A methionine at the end of a helix lies at the center of this site, within reach of several residues of the nanobody's CDR2. It belongs to the target, large ribosomal subunit protein uL13 from Picrophilus torridus.

Target sequence: MIYIDASNHIYGRLSSYVAKKLLNGESITIVNASKVVITGRKEFIIDKFNNLRNTGSIRKGPYYPKTADRILKRSIGDMLPKKKTHGMEALKRCMVYANVPKSLENKNFERIESAMNKKVTGFITLGEISKILGETYE

Starting nanobody sequence: QVQLVESGGGLVRTGGSLRLSCAASGSSYSIYTVKWYRQAPGLQREWIATIDFMGTTAYASSVEGRFTGSRENEETVYLYLNNLEPEDTAVYYCEVTDQRTRETYWGQGTQVTVSS

The predicted pose of the binder on its target:
Amino acid sequence: MIYIDASNHIYGRLSSYVAKKLLNGESITIVNASKVVITGRKEFIIDKFNNLRNTGSIRKGPYYPKTADRILKRSIGDMLPKKKTHGMEALKRCMVYANVPKSLENKNFERIESAMNKKVTGFITLGEISKILGETYE
Amino acid sequence: QVQLVESGGGLVRTGGSLRLSCAASGSSYSIYTVKWYRQAPGLQREWIATIDFMGTTAYASSVEGRFTGSRENEETVYLYLNNLEPEDTAVYYCEVTDQRTRETYWGQGTQVTVSS
């Protein structure tokens, strides 16, 4: 079991790293998914996620997830091969939490150096995105 | 309705490069995830790369470092194939997943042939 504190990790790099480890048979628990960052222009990123919310409002398909933990877990799942059984089994070995649950407060969490954000500006957290997705003006 | 056009395949020498494209169009262009697969004669289809709707990439170990995926725009994803070897000879397919409906669509495939 690998325990990761996802704070200040770049969304895409972390998702790709975790997916690769899951395909290799590892089990992973991720905390602080709300503090994962997406780098880039905030307006562009927000617009992309708003489009998912708006297009998912009809009876034809599932709504896009609105919480940081589910957003990150879906990103990880999207990196995995289509092969249904293999991908589903790998994703089941991944647990994602938005914050740190009480049961895990004393665990030693790793940080993935290659996925760490080095920027001081030009990013938005999954927590901020989750808040935006939860605000509906329709 | 999602319409897919794959292109960019061809014949190249060992060490050569190609750029494959997967163009998807429909009512919600910006929310597609693209996965690349390849199938050599007599083998099962092999996943090689994913480019999600945000441009995040993942690669199979067999192609990592040599193949690079990128999202050009809302409709088009490229897969750059570098340092090609004869073992990369296959039909390359894109699979497009609509993130709203979770429905998937396949392209017709584009042949890549790498000569010695």

Numbering runs sequentially along each chain, without an antibody scheme. All structures and outcomes here are computed predictions about the interface, not measurements.

That methionine is Met79, and the binder surrounds it with Thr50, Asp52, Thr56 and Ala58. Binder Phe53 lies against target Phe49, Leu52 and Tyr64, while CDR3 reaches target Thr55, Arg74 and Asp78. Each mutant is made from, and compared with, the best design so far, the incumbent.

## Mutant 1: S28R

S28R, in CDR1, leaves the ranking essentially unchanged. Neither serine nor arginine makes steady contact with the target, so the added charge has no apparent partner. The starting design stays.

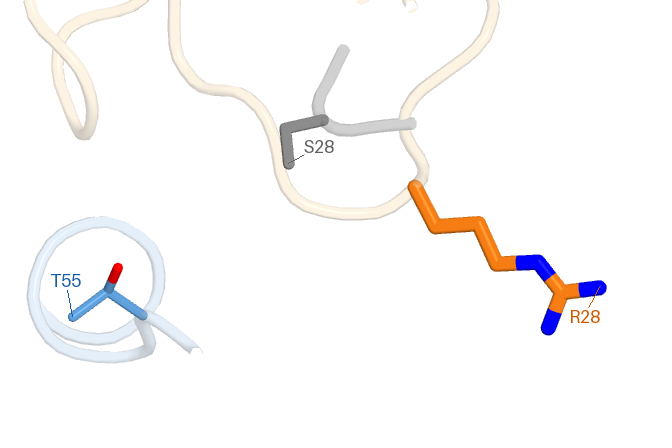
S28R near target Thr55, with the old side chain gray, the new one orange and target residues blue. Throughout, dashed lines are the polar contacts of just the one model drawn; the discussion ignores those that don't recur across predictions.

## Mutant 2: T50I and E95I

T50I in CDR2 with E95I in CDR3 ranks far worse, and no reliable complex emerges. Binder Thr50 touches target Met79 and hydrogen-bonds to its backbone, whereas Glu95 has no steady partner. Isoleucine lacks the hydroxyl for that bond, but either edit could be responsible.

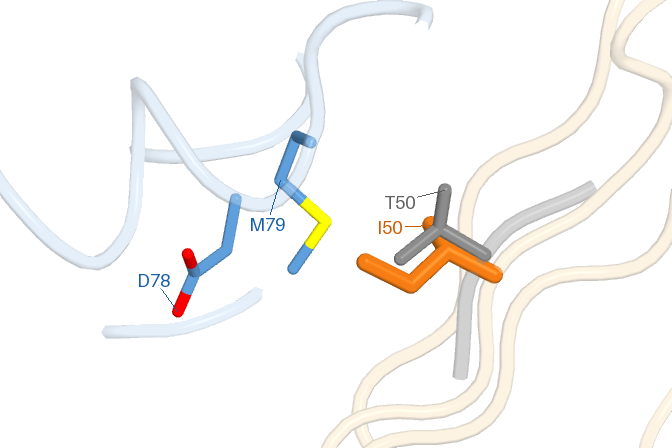
T50I beside target Asp78 and Met79.

## Mutant 3: R100Y and T104R

With R100Y and T104R, both in CDR3, predicted binding is much weaker. Binder Arg100 rests against target Thr55 and Thr104 has no steady contact. The mutant's placement is too uncertain to say what the replacements do.

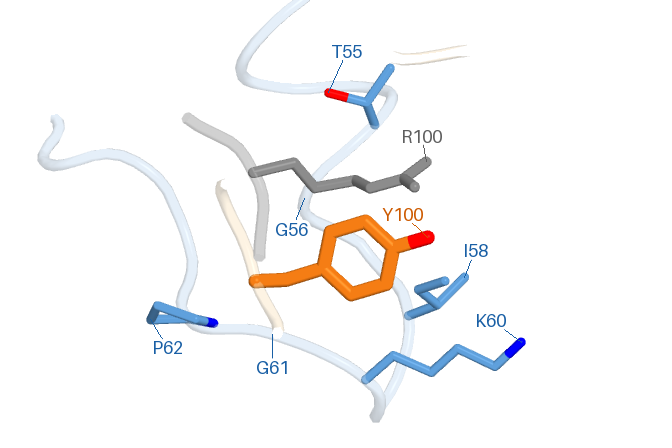
R100Y laid onto the earlier design's pose, near target Thr55, Gly56 and Pro62.

## Mutant 4: K35L and F53W

K35L in CDR1 plus F53W in CDR2 ranks level with the incumbent, which stays. Leucine gives up the lysine's hydrogen bond to the target Leu80 backbone and leans on Pro81 instead. Tryptophan keeps target Phe49 and Leu52, loses Tyr64, and trades a backbone hydrogen bond to Lys48 for packing against it.

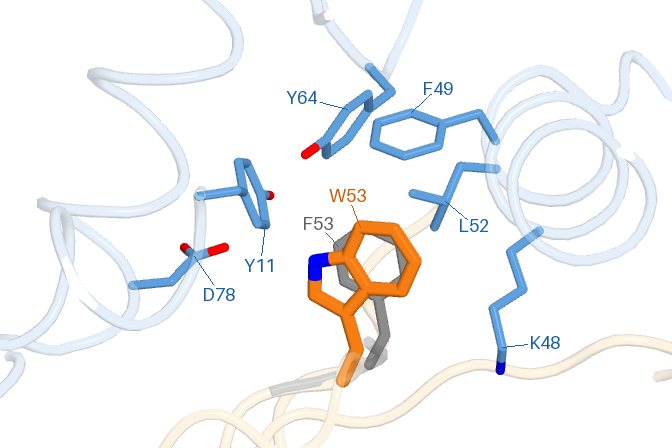
F53W among target Lys48, Phe49, Leu52 and Tyr64.

## Mutant 5: F53W

F53W alone is favored by the calculation and becomes the incumbent. The indole again lies across target Lys48, Phe49 and Leu52, and neighboring binder Met54 gains target Ile38. The broader ring probably covers this largely nonpolar helix face better. By comparison, K35L seems to have canceled the gain in the previous mutant.

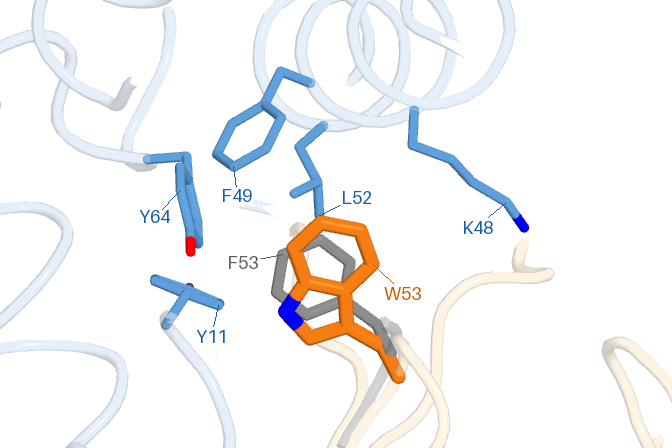
F53W with target Lys48, Phe49 and Leu52.

## Mutant 6: I31D and T101I

The pair I31D, in CDR1, and T101I, in CDR3, is far inferior by the score. Binder Ile31 nestles against target Asn51 and Leu52. Aspartate hydrogen-bonds to Asn51 but puts a charge beside the leucine, a plausible cost. Position 101 loses only a glancing contact with target Arg59, while binder Glu74 loses its salt bridge to target Lys48.

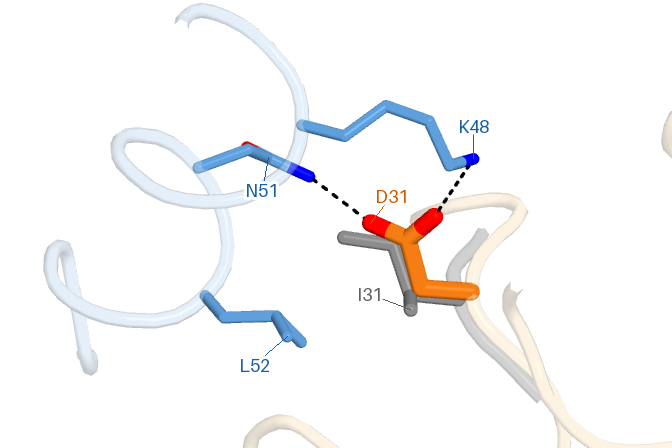
I31D beside target Lys48, Asn51 and Leu52.

## Mutant 7: K35Q and E103Y

Combining K35Q with E103Y in CDR3 makes no real difference to predicted binding. Glutamine hydrogen-bonds to the target backbone at Leu80 and Lys82, where lysine used Asp78 and Leu80, and the tyrosine newly engages target Lys60. Binder Tyr32 gains contacts while Ile31 and Met54 lose some, so gains and losses may balance. Neither edit is kept.

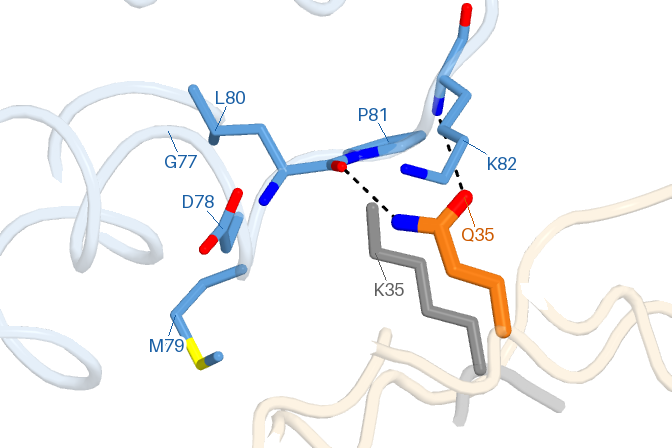
K35Q along the target stretch from Gly77 to Lys82.

## Mutant 8: Y32L and W53F

Y32L in CDR1, together with the reversion W53F, ranks worse. Position 32 has no steady contact either way. Phenylalanine recovers the backbone hydrogen bond to target Lys48 but no longer lies against that residue, and binder Met54 loses target Ile38. This fits a preference for the larger ring, though Y32L may contribute.

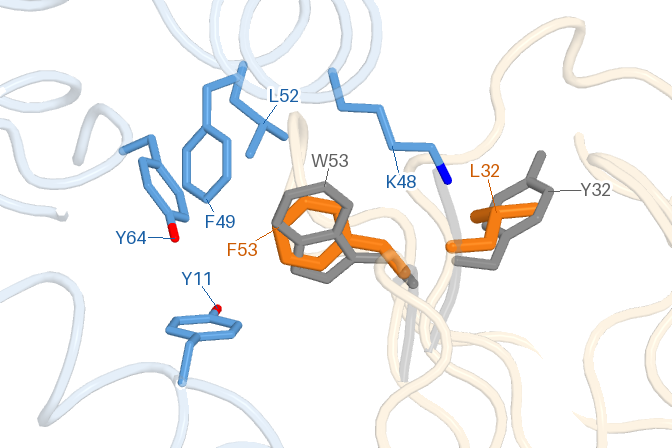
W53F and Y32L near target Lys48, Phe49 and Leu52.

## Mutant 9: R100H and R102F

The calculation strongly disfavors R100H with R102F, and cannot place the binder with confidence. In the incumbent, Arg100 touches target Leu52, and Arg102 forms a salt bridge with target Asp78 despite lying close to the like-charged Arg74. Replacing both with rings strips CDR3 of reach and positive charge, which may explain the result.

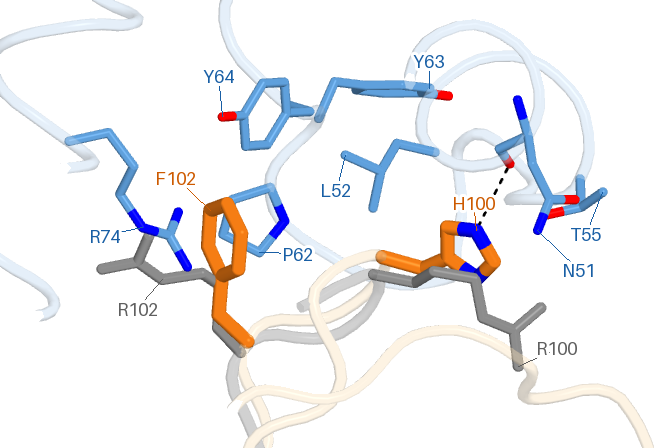
R100H and R102F near target Leu52, Thr55 and Arg74.

## Mutant 10: T50S and E95P

T50S with E95P ranks far worse, again without a credible pose. Serine keeps the hydroxyl that can bond to target Met79 but lacks threonine's methyl. Proline replaces a glutamate that now touches target Lys82, and could distort the strand entering CDR3. Both mutants at position 50 also change position 95, so the causes cannot be separated.

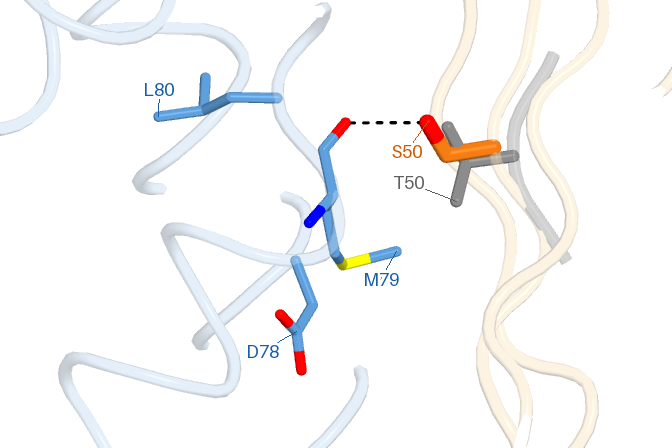
T50S beside target Asp78, Met79 and Leu80.

## Mutant 11: Y29N and T104D

Y29N in CDR1 and T104D in CDR3 give stronger predicted binding, and both carry forward. Position 29, previously unengaged, makes a backbone hydrogen bond to target Asn51. At 104, a hydrogen bond to target Lys82 becomes a salt bridge, although binder Lys35 loses its bond to target Leu80. Either edit may supply the gain, but charge pairing would also fit the poor showing of the T104R mutant.

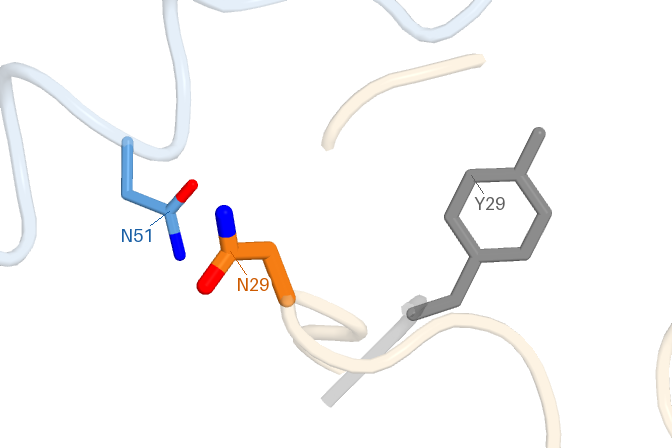
Y29N near target Asn51, with the old binder laid onto the new pose.

## Mutant 12: I31L and D52P

With I31L and the CDR2 edit D52P, the design is markedly inferior by the score. Both positions keep their target partners, Asn51 and Leu52 for the leucine and Met79 for the proline. Farther along CDR2, however, Thr56 leaves target Gly12 and Met79, and Thr57 loses its backbone hydrogen bond to target Ser16. Proline may be reshaping the loop, though I31L is not cleared.

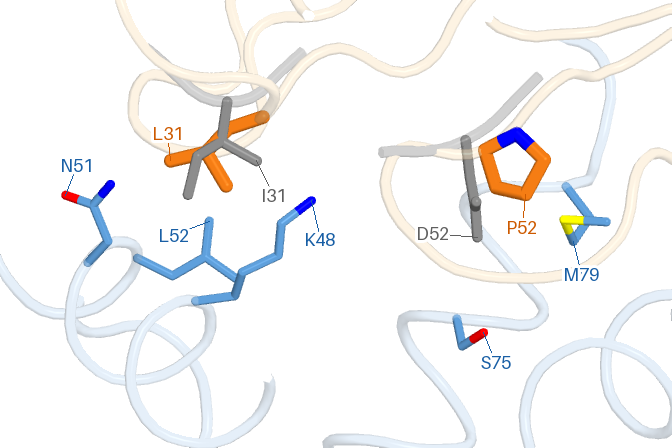
I31L and D52P near target Asn51, Leu52 and Met79.

## Mutant 13: R100K

R100K ranks about the same as the incumbent and is not adopted. Like the arginine, lysine reaches target Asn51 and Leu52 and hydrogen-bonds to the Asn54 backbone, although it loses Thr55. A long, positively charged donor seems sufficient at this helix end.

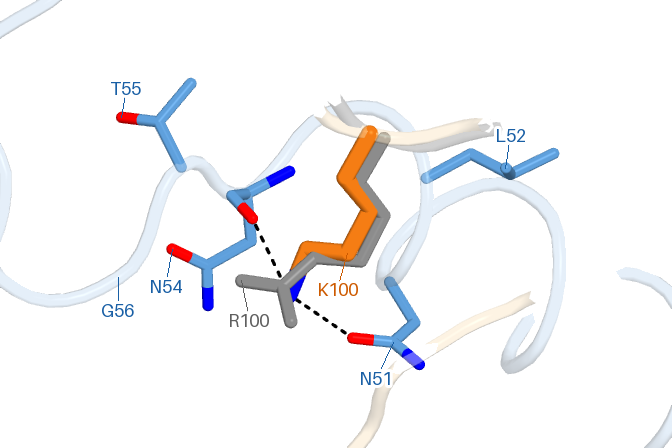
R100K among target Asn51, Leu52, Asn54 and Thr55.

## Mutant 14: T57L and T97S

Predicted binding is weaker for T57L in CDR2 with T97S in CDR3. The hydrogen bond from position 57 to target Ser16 uses the binder's backbone and survives, while Ser97 only grazes target Lys82. Binder Gln99 loses a bond to target Asp78, but the contacts offer no clear explanation.

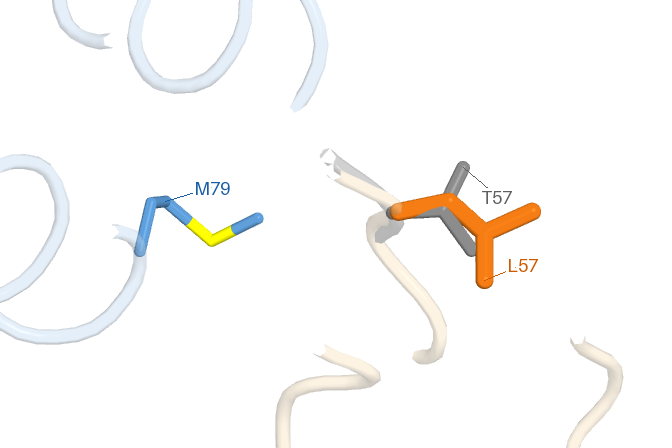
T57L near target Met79.

## Mutant 15: S30G and A58L

S30G in CDR1 with A58L in CDR2 is superior by the score and takes over as incumbent. Position 30 makes no steady contact before or after. Alanine touches only target Met79, whereas leucine also reaches Ala19 and Lys20, and binder Tyr59 gains a backbone hydrogen bond to that lysine. Filling this space is the likelier benefit, though glycine's flexibility could help. Binder Gln99 again loses target Asp78, so that loss alone is unlikely to explain the previous result.

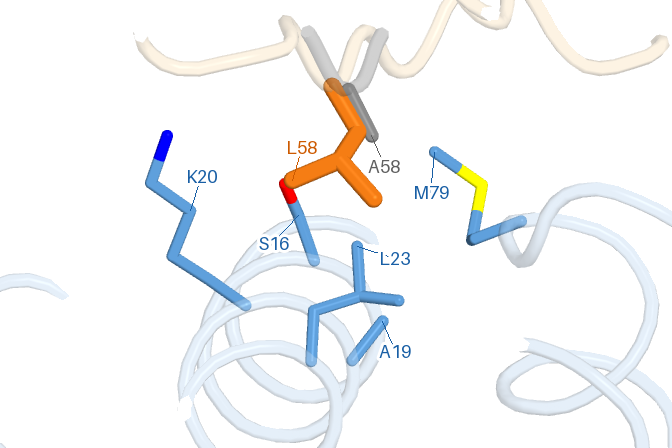
A58L among target Ala19, Lys20 and Met79.

## Mutant 16: R100Y

R100Y on its own is disfavored by the calculation. The incumbent's arginine hydrogen-bonds to the target backbone at Asn51, Asn54 and Thr55 and also touches Leu52. Tyrosine holds on to Thr55 alone. Since lysine is tolerated, the rigid, neutral ring is probably a poor substitute for a flexible cation among these carbonyls.

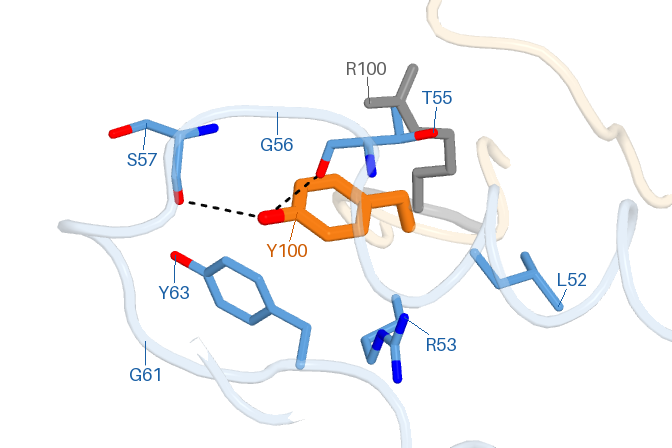
R100Y near target Leu52, Thr55 and Gly56.

## Mutant 17: K35F and L58W

K35F with L58W ranks far worse. Phenylalanine spreads over target Met79, Leu80 and Pro81 but forfeits the lysine's hydrogen bond to the Asp78 backbone. Tryptophan adds target Ser16, Leu23 and a bond to the Met79 backbone, yet binder Thr57 and Tyr59 lose their backbone bonds to target Ser16 and Lys20. The extra bulk may wedge CDR2 off the helix, although neither edit is tested alone.

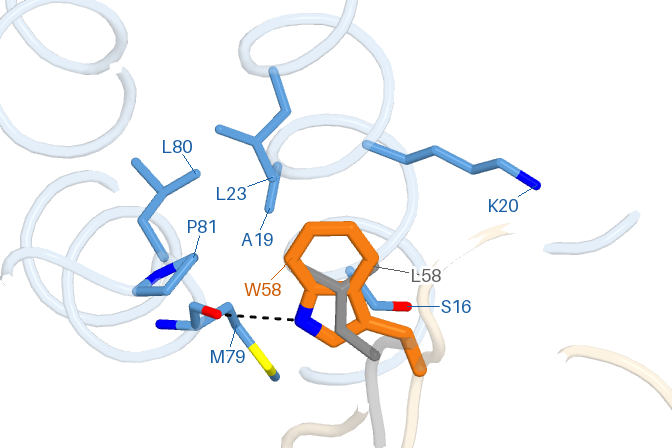
L58W among target Ser16, Ala19, Lys20, Leu23 and Met79.

## What the target wants

The best design overall is mutant 15, carrying Y29N, S30G, F53W, A58L and T104D. It ranks far better than the start, and its interface is predicted with confidence.

Final nanobody sequence: QVQLVESGGGLVRTGGSLRLSCAASGSSNGIYTVKWYRQAPGLQREWIATIDWMGTTLYASSVEGRFTGSRENEETVYLYLNNLEPEDTAVYYCEVTDQRTREDYWGQGTQVTVSS

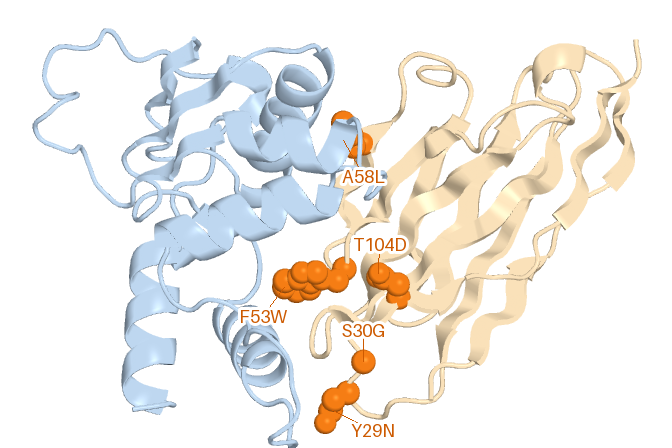
The final complex, with the target pale blue, the binder pale orange and side chains that differ from the start as orange spheres.

The predictions favor an interface built on CDR2. Binder Thr50, Asp52, Thr56 and a medium-sized aliphatic residue at 58 enclose target Met79, while backbone hydrogen bonds from 57 and 59 hold the adjacent helix. Tryptophan at 53, the only gain traced to a single edit, covers target Lys48, Phe49 and Leu52, with nonpolar Ile31 alongside.

Around this core, the calculation favors arginine or lysine at 100, and a polar donor at 35 seems preferable to a hydrophobe. Aspartate at 104 probably suits target Lys82, and framework Glu64 and Glu74 pair with target Lys20 and Lys48.

The predictions argue against tyrosine at 100. Less certainly, because the edits come in pairs, they discourage a charge at 31, proline at 52, large rings at 35 and 58, and changes to Thr50, Glu95 or Arg102. New contacts are not reliably rewarded when existing backbone hydrogen bonds are lost along the way.